Biochemist: The target is a histone acetyltransferase Rv0428c-like SH3 domain-containing protein from Miniimonas.

Target sequence: MEEPLRAGDRVVLRYRLSEAEVAAAPDGPHLTDVVGVLTQVGADAVVVDSRRGPVTVARSAVVLAKRLPPALPRC

Starting nanobody: QVQLVESGGGSVQAGGSLRLSCAASGRTVRDLAMAWFRQAPGKERENVAVIRARSGSTYYAESVKGRFTISRDNAKNTVYLQMNSLKPEDTAVYYCAADSLNPFRLDDPDYYEYWGQGTQVTVSS

In silico complex, binder last:
């Protein structure tokens, strides 16, 4: 049994791009990954604080979720 | 749980060769994306090479293409980095990394969940 995702967890989410995102690049990918710390965990969506800024992912779009250990300090 | 142990680092003159090994335990290397990263002093950790889970298809950083070869030996549960035509700019700590998924961003260290402790490679001119 997988533990529920919580704010503060560092995760990789693999998720389906939205219809708008797919339409913006019709020949592009339909799935993508984001890695980072969950900052919000709502009923319908989660927010991942990635290196390239926050990413909001609908829970229904998530194909895989993987919990990672904390990132090592860069220095 | 996966443990990774690097070996084979050392000092060599420019133009020389070294072979790094990464022995894995806990999971079969065939089922993991396996990668080599390196970090020189004052620089960010950068990808060197990747061998993808299952297919075994490979990826190389442009700076090492044609000189370095990643391979795996499923019987020994080990991944190798053959480094030929070494240059002083290849001097770094080399890390083995593994991930249970094939990351879409293969060269991004943030996606790799398991890491070795690193092995020093020094290339003198």

Structural biologist: Every structure and outcome here is computed rather than measured.

Biochemist: Numbering each chain sequentially, does predicted binding drop when the binder's proline 103 goes to serine?

Structural biologist: Yes, it drops. Pro103, in the CDR3 loop, only grazes target Arg14 and Asp33, yet the variant has no reliable pose. Those light contacts hardly explain the loss, and the starting design remains the template.

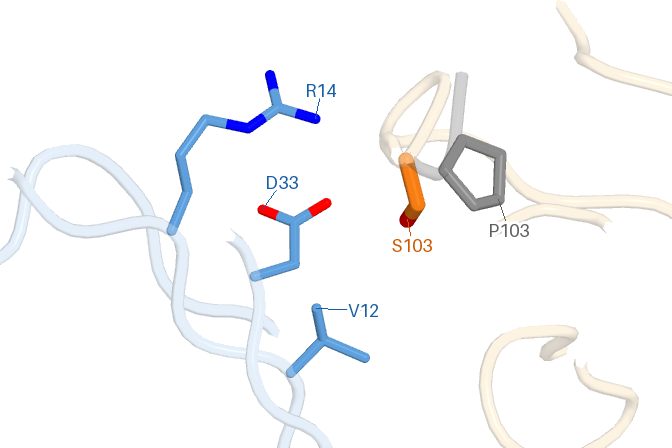
Proline 103 to serine near target Val12, Arg14 and Asp33, with the old side chain gray, the new one orange and target residues blue. In every panel, a dashed line is a polar contact in that particular model; the text counts only contacts that most of the models share.

Biochemist: Does a variant with proline 103 to leucine, arginine 105 to proline and tyrosine 111 to glycine outperform the template?

Structural biologist: No, it is predicted to do far worse, with no dependable placement. Binder Tyr111 lies against target Val12, Asp33, Val34 and Val35 and hydrogen-bonds to the Asp33 backbone. Glycine cannot fill that space, though the other two substitutions may contribute.

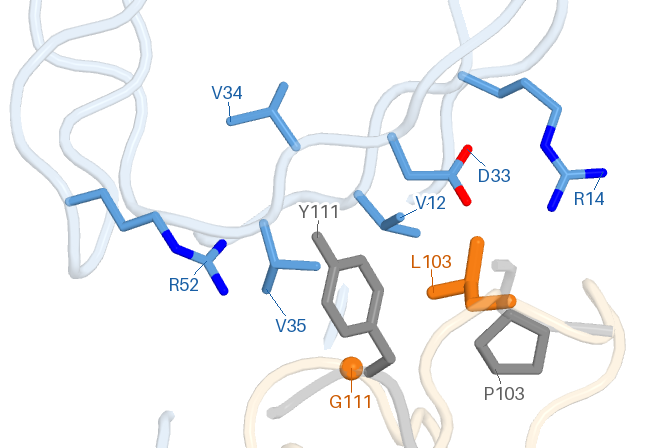
Tyrosine 111 to glycine and proline 103 to leucine, near target Val12, Arg14, Asp33 and Val35.

Biochemist: Can you tell me whether leucine 101 to glutamate, asparagine 102 to glutamate and tyrosine 111 to valine damage the interface?

Structural biologist: Yes, binding likely suffers badly, and the pose becomes uncertain. In the template, Leu101 rests on target Leu64 and Lys66, and Asn102 makes a backbone hydrogen bond to target Arg14. Putting charge on a hydrophobic contact and removing the tyrosine ring could both be costly.

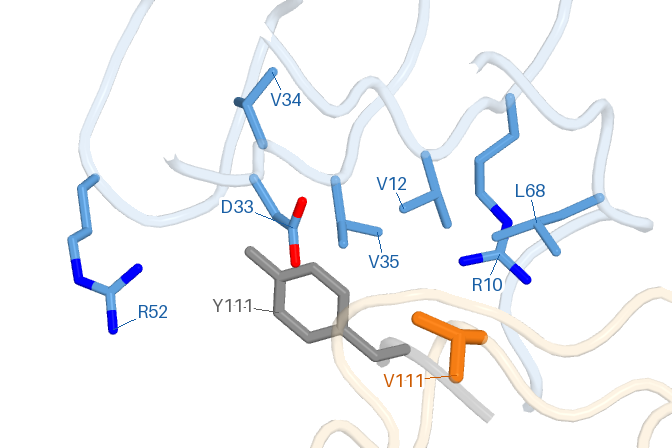
Tyrosine 111 to valine, near target Val12, Asp33, Val34 and Val35.

Biochemist: After phenylalanine 104 to leucine, does predicted binding go down?

Structural biologist: Yes, and the binder's position is no longer clear. Phe104 nestles against target Arg14, Leu31, Thr32 and Asp33, with a backbone hydrogen bond to Asp33. Leucine is also hydrophobic, so this lone substitution suggests that the ring's size or flat shape matters.

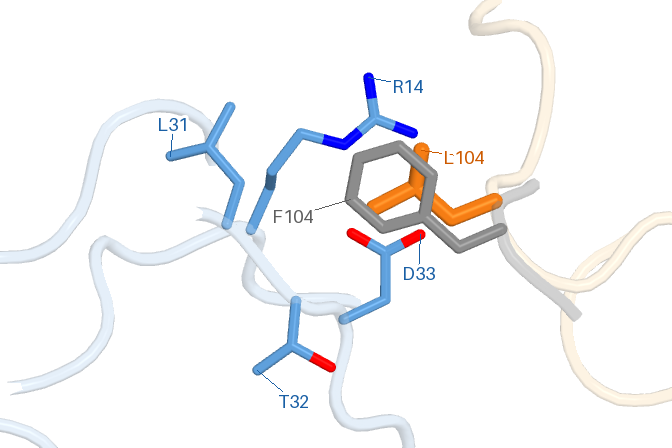
Phenylalanine 104 to leucine, beside target Arg14, Leu31, Thr32 and Asp33.

Biochemist: Is it correct that serine 100 to glutamine, phenylalanine 104 to lysine and arginine 105 to tryptophan together beat the template?

Structural biologist: No, they fall far behind in the prediction, without a settled pose. Binder Ser100 only brushes target Lys66, and Arg105 lies against the like-charged target Arg52. I suspect Lys104 most, since it trades the ring for a positive charge near target Arg14, but it is not isolated.

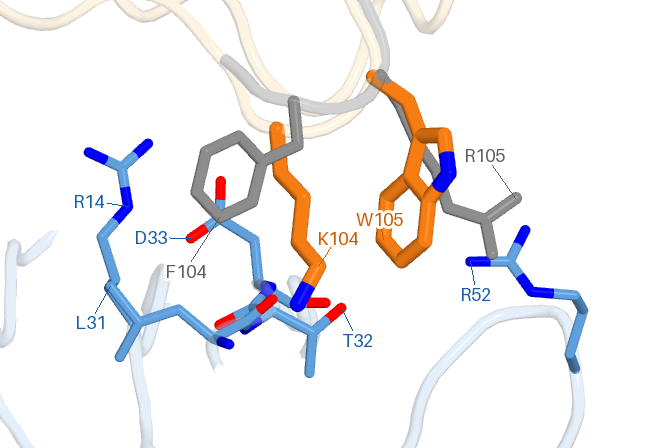
Phenylalanine 104 to lysine and arginine 105 to tryptophan, overlaid on the template's pose near target Arg14, Asp33 and Arg52.

Biochemist: Do phenylalanine 104 to methionine, arginine 105 to lysine and tyrosine 111 to tryptophan harm the interface?

Structural biologist: Yes, binding likely suffers severely, and no convincing complex emerges. The binder's two aromatic contacts change at once: methionine is flexible and ringless, while tryptophan may be too bulky against the target's valines. Lysine keeps the positive charge at 105.

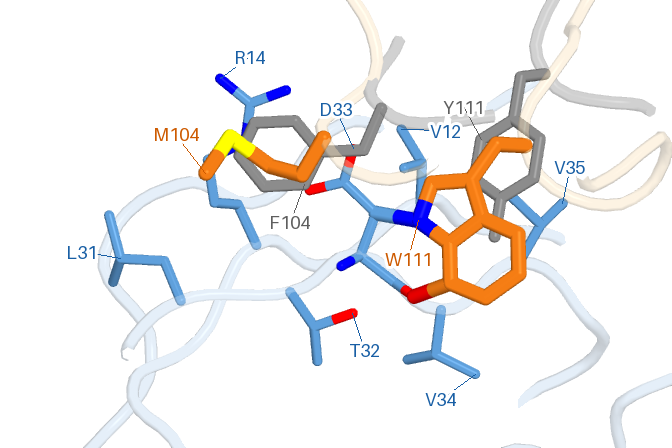
Tyrosine 111 to tryptophan and phenylalanine 104 to methionine, near target Val12, Arg14, Leu31 and Val35.

Biochemist: With serine 100 to aspartate and phenylalanine 104 to tyrosine, does predicted binding fall?

Structural biologist: Yes, it falls. Tyr104 keeps the phenylalanine's contacts, while Asp100 finds no lasting partner. Binder Glu44 gains a salt bridge to target Arg51, but binder Asp110 and Glu113 lose their packing on target Arg51 and Lys66, respectively. Neither substitution can be singled out.

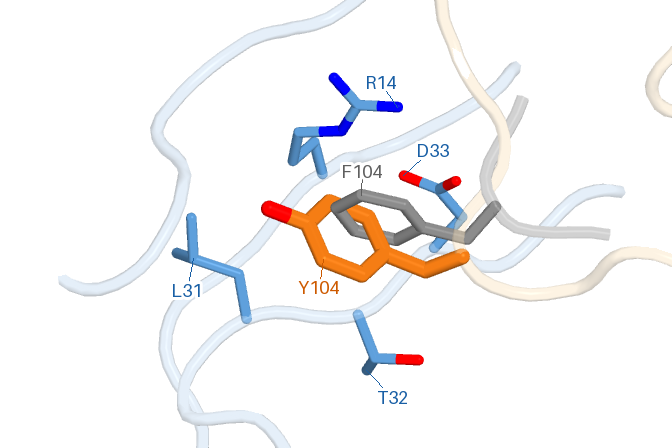
Phenylalanine 104 to tyrosine, beside target Arg14, Leu31, Thr32 and Asp33.

Biochemist: Does the variant with glycine 56 to aspartate, leucine 101 to isoleucine and arginine 105 to phenylalanine outperform the template?

Structural biologist: Yes, it is predicted to, and it becomes the new template. Ile101 still sits on target Leu64 and Lys66 and adds a backbone hydrogen bond to target Arg14. Phe105 leans on target Asp33, and the like-charge pairing with target Arg52 is gone. Either could help, but the credit cannot be divided. Binder position 56, in CDR2, has no stable contact before or after.

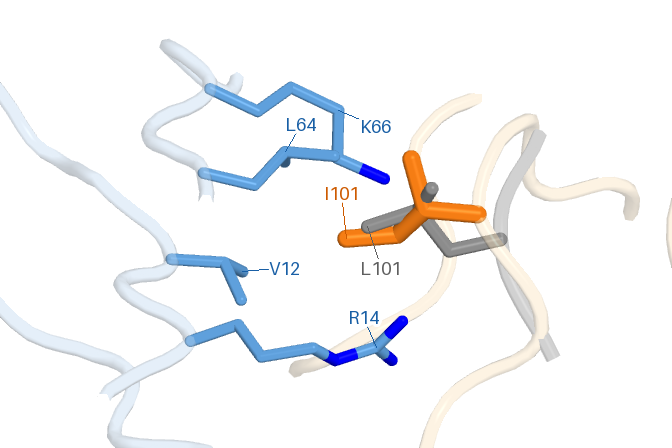
Leucine 101 to isoleucine, near target Val12, Arg14, Leu64 and Lys66.

Biochemist: Can you say whether glutamate 113 to aspartate damages the interface?

Structural biologist: Yes, binding likely suffers greatly, and the pose is no longer trustworthy. Binder Glu113 forms a salt bridge with target Lys66 and lies against both Lys66 and Leu68. Aspartate keeps the charge but is one methylene shorter, so reach appears to matter.

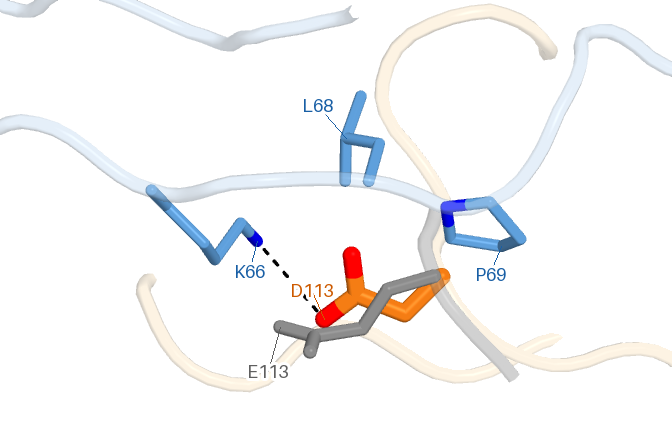
Glutamate 113 to aspartate, near target Lys66, Leu68 and Pro69.

Biochemist: After isoleucine 101 to valine, phenylalanine 104 to tyrosine and phenylalanine 105 to arginine, does predicted binding decline?

Structural biologist: Yes, steeply, with no clear docking. Valine offers less surface to target Leu64 and Lys66, and arginine restores a positive charge near target Arg52. Tyr104 kept its contacts earlier, so its share of this loss is unclear.

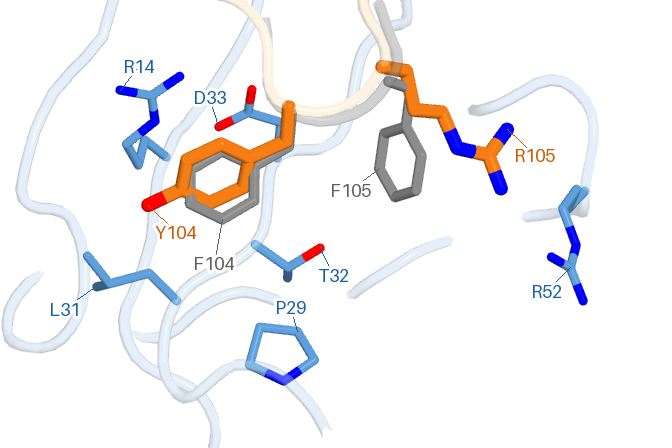
Phenylalanine 104 to tyrosine and phenylalanine 105 to arginine, near target Arg14, Leu31, Asp33 and Arg52.

Biochemist: Is it right that serine 100 to aspartate, isoleucine 101 to valine and tyrosine 111 to valine improve on the template?

Structural biologist: No, the predicted result is far poorer and the placement unreliable. In this template, Tyr111 hydrogen-bonds to the backbone of both target Asp33 and Val35. Valine has neither the ring nor the hydroxyl, and shortening residue 101 may compound the loss.

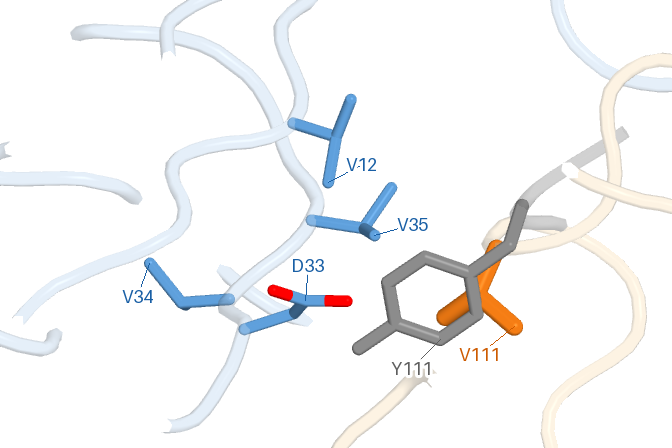
Tyrosine 111 to valine, beside target Val12, Asp33, Val34 and Val35.

Biochemist: Do phenylalanine 105 to proline and tyrosine 111 to threonine hurt the interface?

Structural biologist: Yes, binding likely suffers heavily, leaving the pose in doubt. Both original rings touch target Asp33. Threonine has a hydroxyl but is probably too short to stand in for tyrosine, and proline may constrain the loop unfavorably.

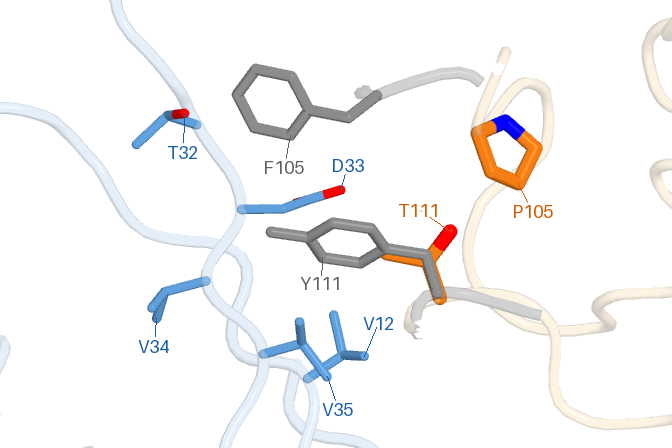
Tyrosine 111 to threonine and phenylalanine 105 to proline, overlaid on the template's pose near target Val12, Asp33 and Val35.

Biochemist: Does predicted binding go down after proline 103 to valine?

Structural biologist: No, it goes up instead, and this becomes the template. Val103 only skims target Val12, Arg14, Asp33 and Lys66. Elsewhere, the binder's framework Arg45 now meets target Leu72, and Tyr111 gains a backbone hydrogen bond to target Lys66. The benefit may therefore come from how the binder settles, more than from valine's own contacts.

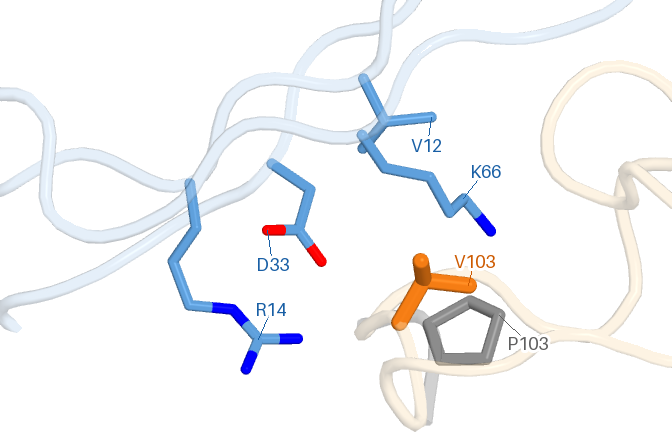
Proline 103 to valine, near target Val12, Arg14, Asp33 and Lys66.

Biochemist: Does serine 100 to aspartate with valine 103 to serine outperform the template?

Structural biologist: Yes, the prediction favors the pair, and both are carried forward. Asp100 forms a salt bridge with target Lys66, while binder Asp99 and Tyr111 lose their bonds to that lysine. Ile101 gains packing on target Val12, and Glu113 on target Leu68 and Pro69. Ser103 makes only faint contact. Both new residues appeared in poorer variants earlier, so their effects seem to depend on the surrounding loop.

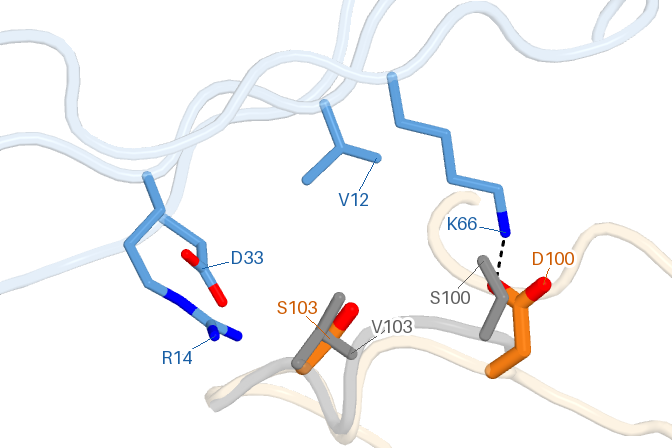
Valine 103 to serine and serine 100 to aspartate, near target Val12, Arg14, Asp33 and Lys66.

Biochemist: Can you tell me whether aspartate 99 to threonine, isoleucine 101 to valine and tyrosine 111 to asparagine damage the interface?

Structural biologist: Yes, binding likely suffers badly, with no firm pose. Binder Asp99 by now only grazes target Lys66, so I suspect the other two. Both shrink side chains resting on target Val12, and asparagine is a poor match for that hydrophobic surface.

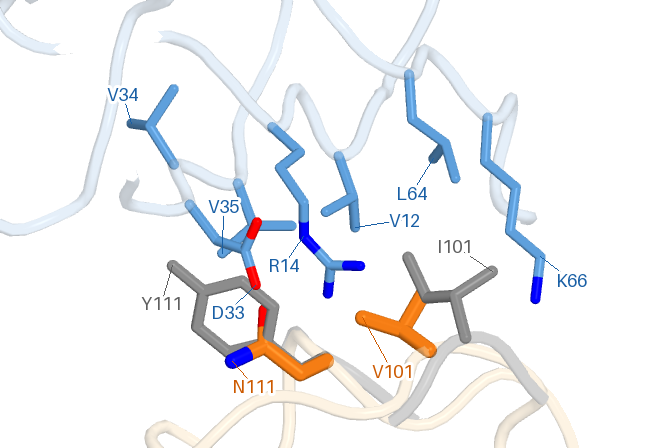
Tyrosine 111 to asparagine and isoleucine 101 to valine, overlaid on the template's pose near target Val12, Val35, Leu64 and Lys66.

Biochemist: With phenylalanine 104 to glycine and glutamate 113 to leucine, does predicted binding drop?

Structural biologist: Yes, sharply, and the arrangement becomes uncertain. Glycine strips away the ring lying on target Arg14 and Leu31, and leucine cannot form the salt bridge to target Lys66. Each position has already proved sensitive alone, so either could account for it.

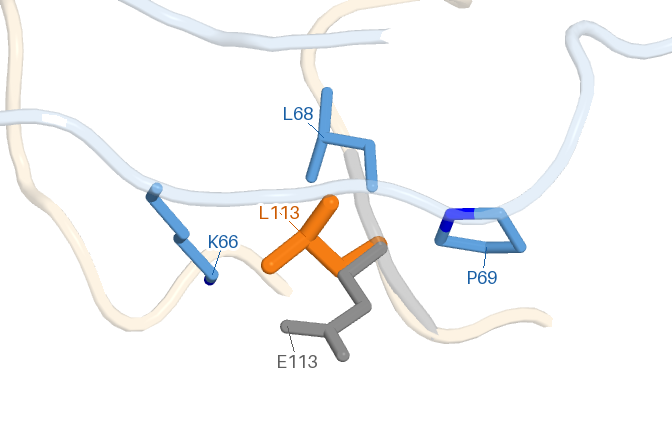
Glutamate 113 to leucine, overlaid on the template's pose near target Lys66, Leu68 and Pro69.

Biochemist: Is it correct that aspartate 56 to glycine, phenylalanine 104 to tyrosine and tyrosine 111 to phenylalanine surpass the template?

Structural biologist: No, they are predicted to do much worse, without a credible pose. Phe111 keeps the ring but lacks the hydroxyl, plausibly needed for bonding to the backbone of target Asp33 and Val35. The added hydroxyl at 104 could also matter, as could binder Asp56 despite having no steady contact.

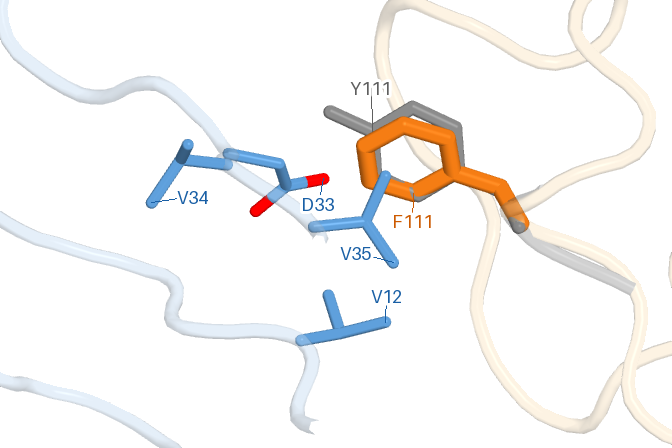
Tyrosine 111 to phenylalanine, overlaid on the template's pose near target Val12, Asp33, Val34 and Val35.

Biochemist: Do isoleucine 101 to leucine, aspartate 110 to tyrosine and tyrosine 111 to lysine harm the interface?

Structural biologist: Yes, binding likely suffers severely, and the pose is unresolved. Binder Asp110 has a salt bridge to target Arg51, a backbone hydrogen bond to target Arg10 and contact with target Val35. Removing its charge and putting lysine next door probably suits this arginine-rich patch poorly, on top of losing Tyr111.

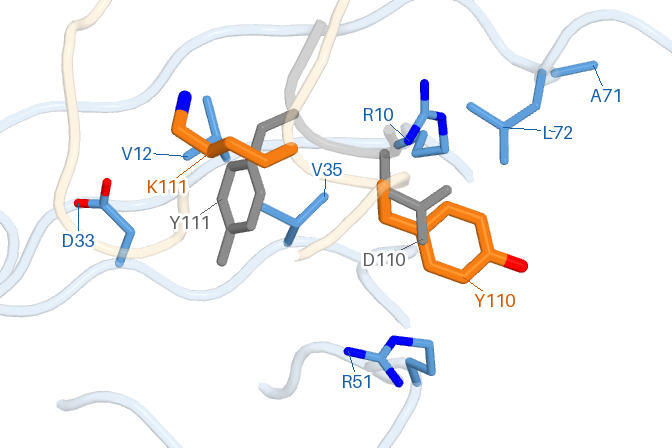
Tyrosine 111 to lysine and aspartate 110 to tyrosine, near target Arg10, Val12, Val35 and Arg51.

Biochemist: After serine 103 to aspartate and phenylalanine 104 to isoleucine, does predicted binding go down?

Structural biologist: Yes, by a wide margin, with no reliable placement. Isoleucine, like leucine, probably cannot reproduce the ring's fit against target Arg14 and Leu31. Asp103 may also be repelled by target Asp33.

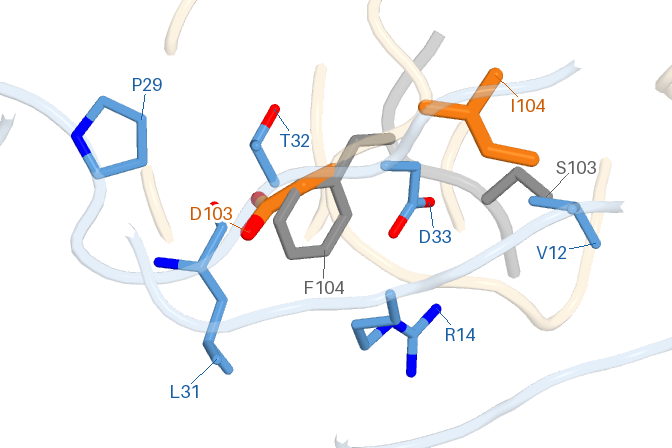
Phenylalanine 104 to isoleucine and serine 103 to aspartate, near target Arg14, Leu31, Thr32 and Asp33.

Biochemist: Which design comes out best overall?

Structural biologist: The one carrying glycine 56 to aspartate, serine 100 to aspartate, leucine 101 to isoleucine, proline 103 to serine and arginine 105 to phenylalanine. It is predicted to bind far better than the start, with a confidently modelled interface.

Final sequence: QVQLVESGGGSVQAGGSLRLSCAASGRTVRDLAMAWFRQAPGKERENVAVIRARSDSTYYAESVKGRFTISRDNAKNTVYLQMNSLKPEDTAVYYCAADDINSFFLDDPDYYEYWGQGTQVTVSS

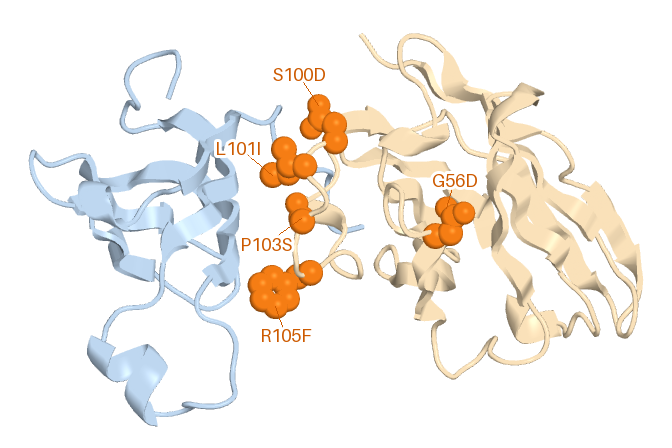
The final complex, with the target pale blue, the binder pale orange and side chains that differ from the start as orange spheres.

Biochemist: What does this target want from a binder?

Structural biologist: The predictions favor a CDR3 that covers the target's strands with two aromatic rings: Phe104 over target Arg14 and Leu31 to Asp33, and Tyr111 on target Val12 and Asp33 to Val35, hydrogen-bonding to the backbone. They favor hydrophobic Ile101 against target Val12, Leu64 and Lys66, with backbone bonds from binder residues 101 and 102 to target Arg14.

Acidic residues meet the target's positive charges: Asp110 at Arg51, and Asp100 and the longer Glu113 at Lys66. The best design also has uncharged Phe105 in place of an arginine beside target Arg52, while its framework Arg45 and Trp115 rest on target Leu72. Position 103 makes little contact, and its best residue seems to depend on context.

The predictions argue against removing the ring at 104, shortening Glu113, or replacing Tyr111, although that tyrosine only ever changes alongside other residues.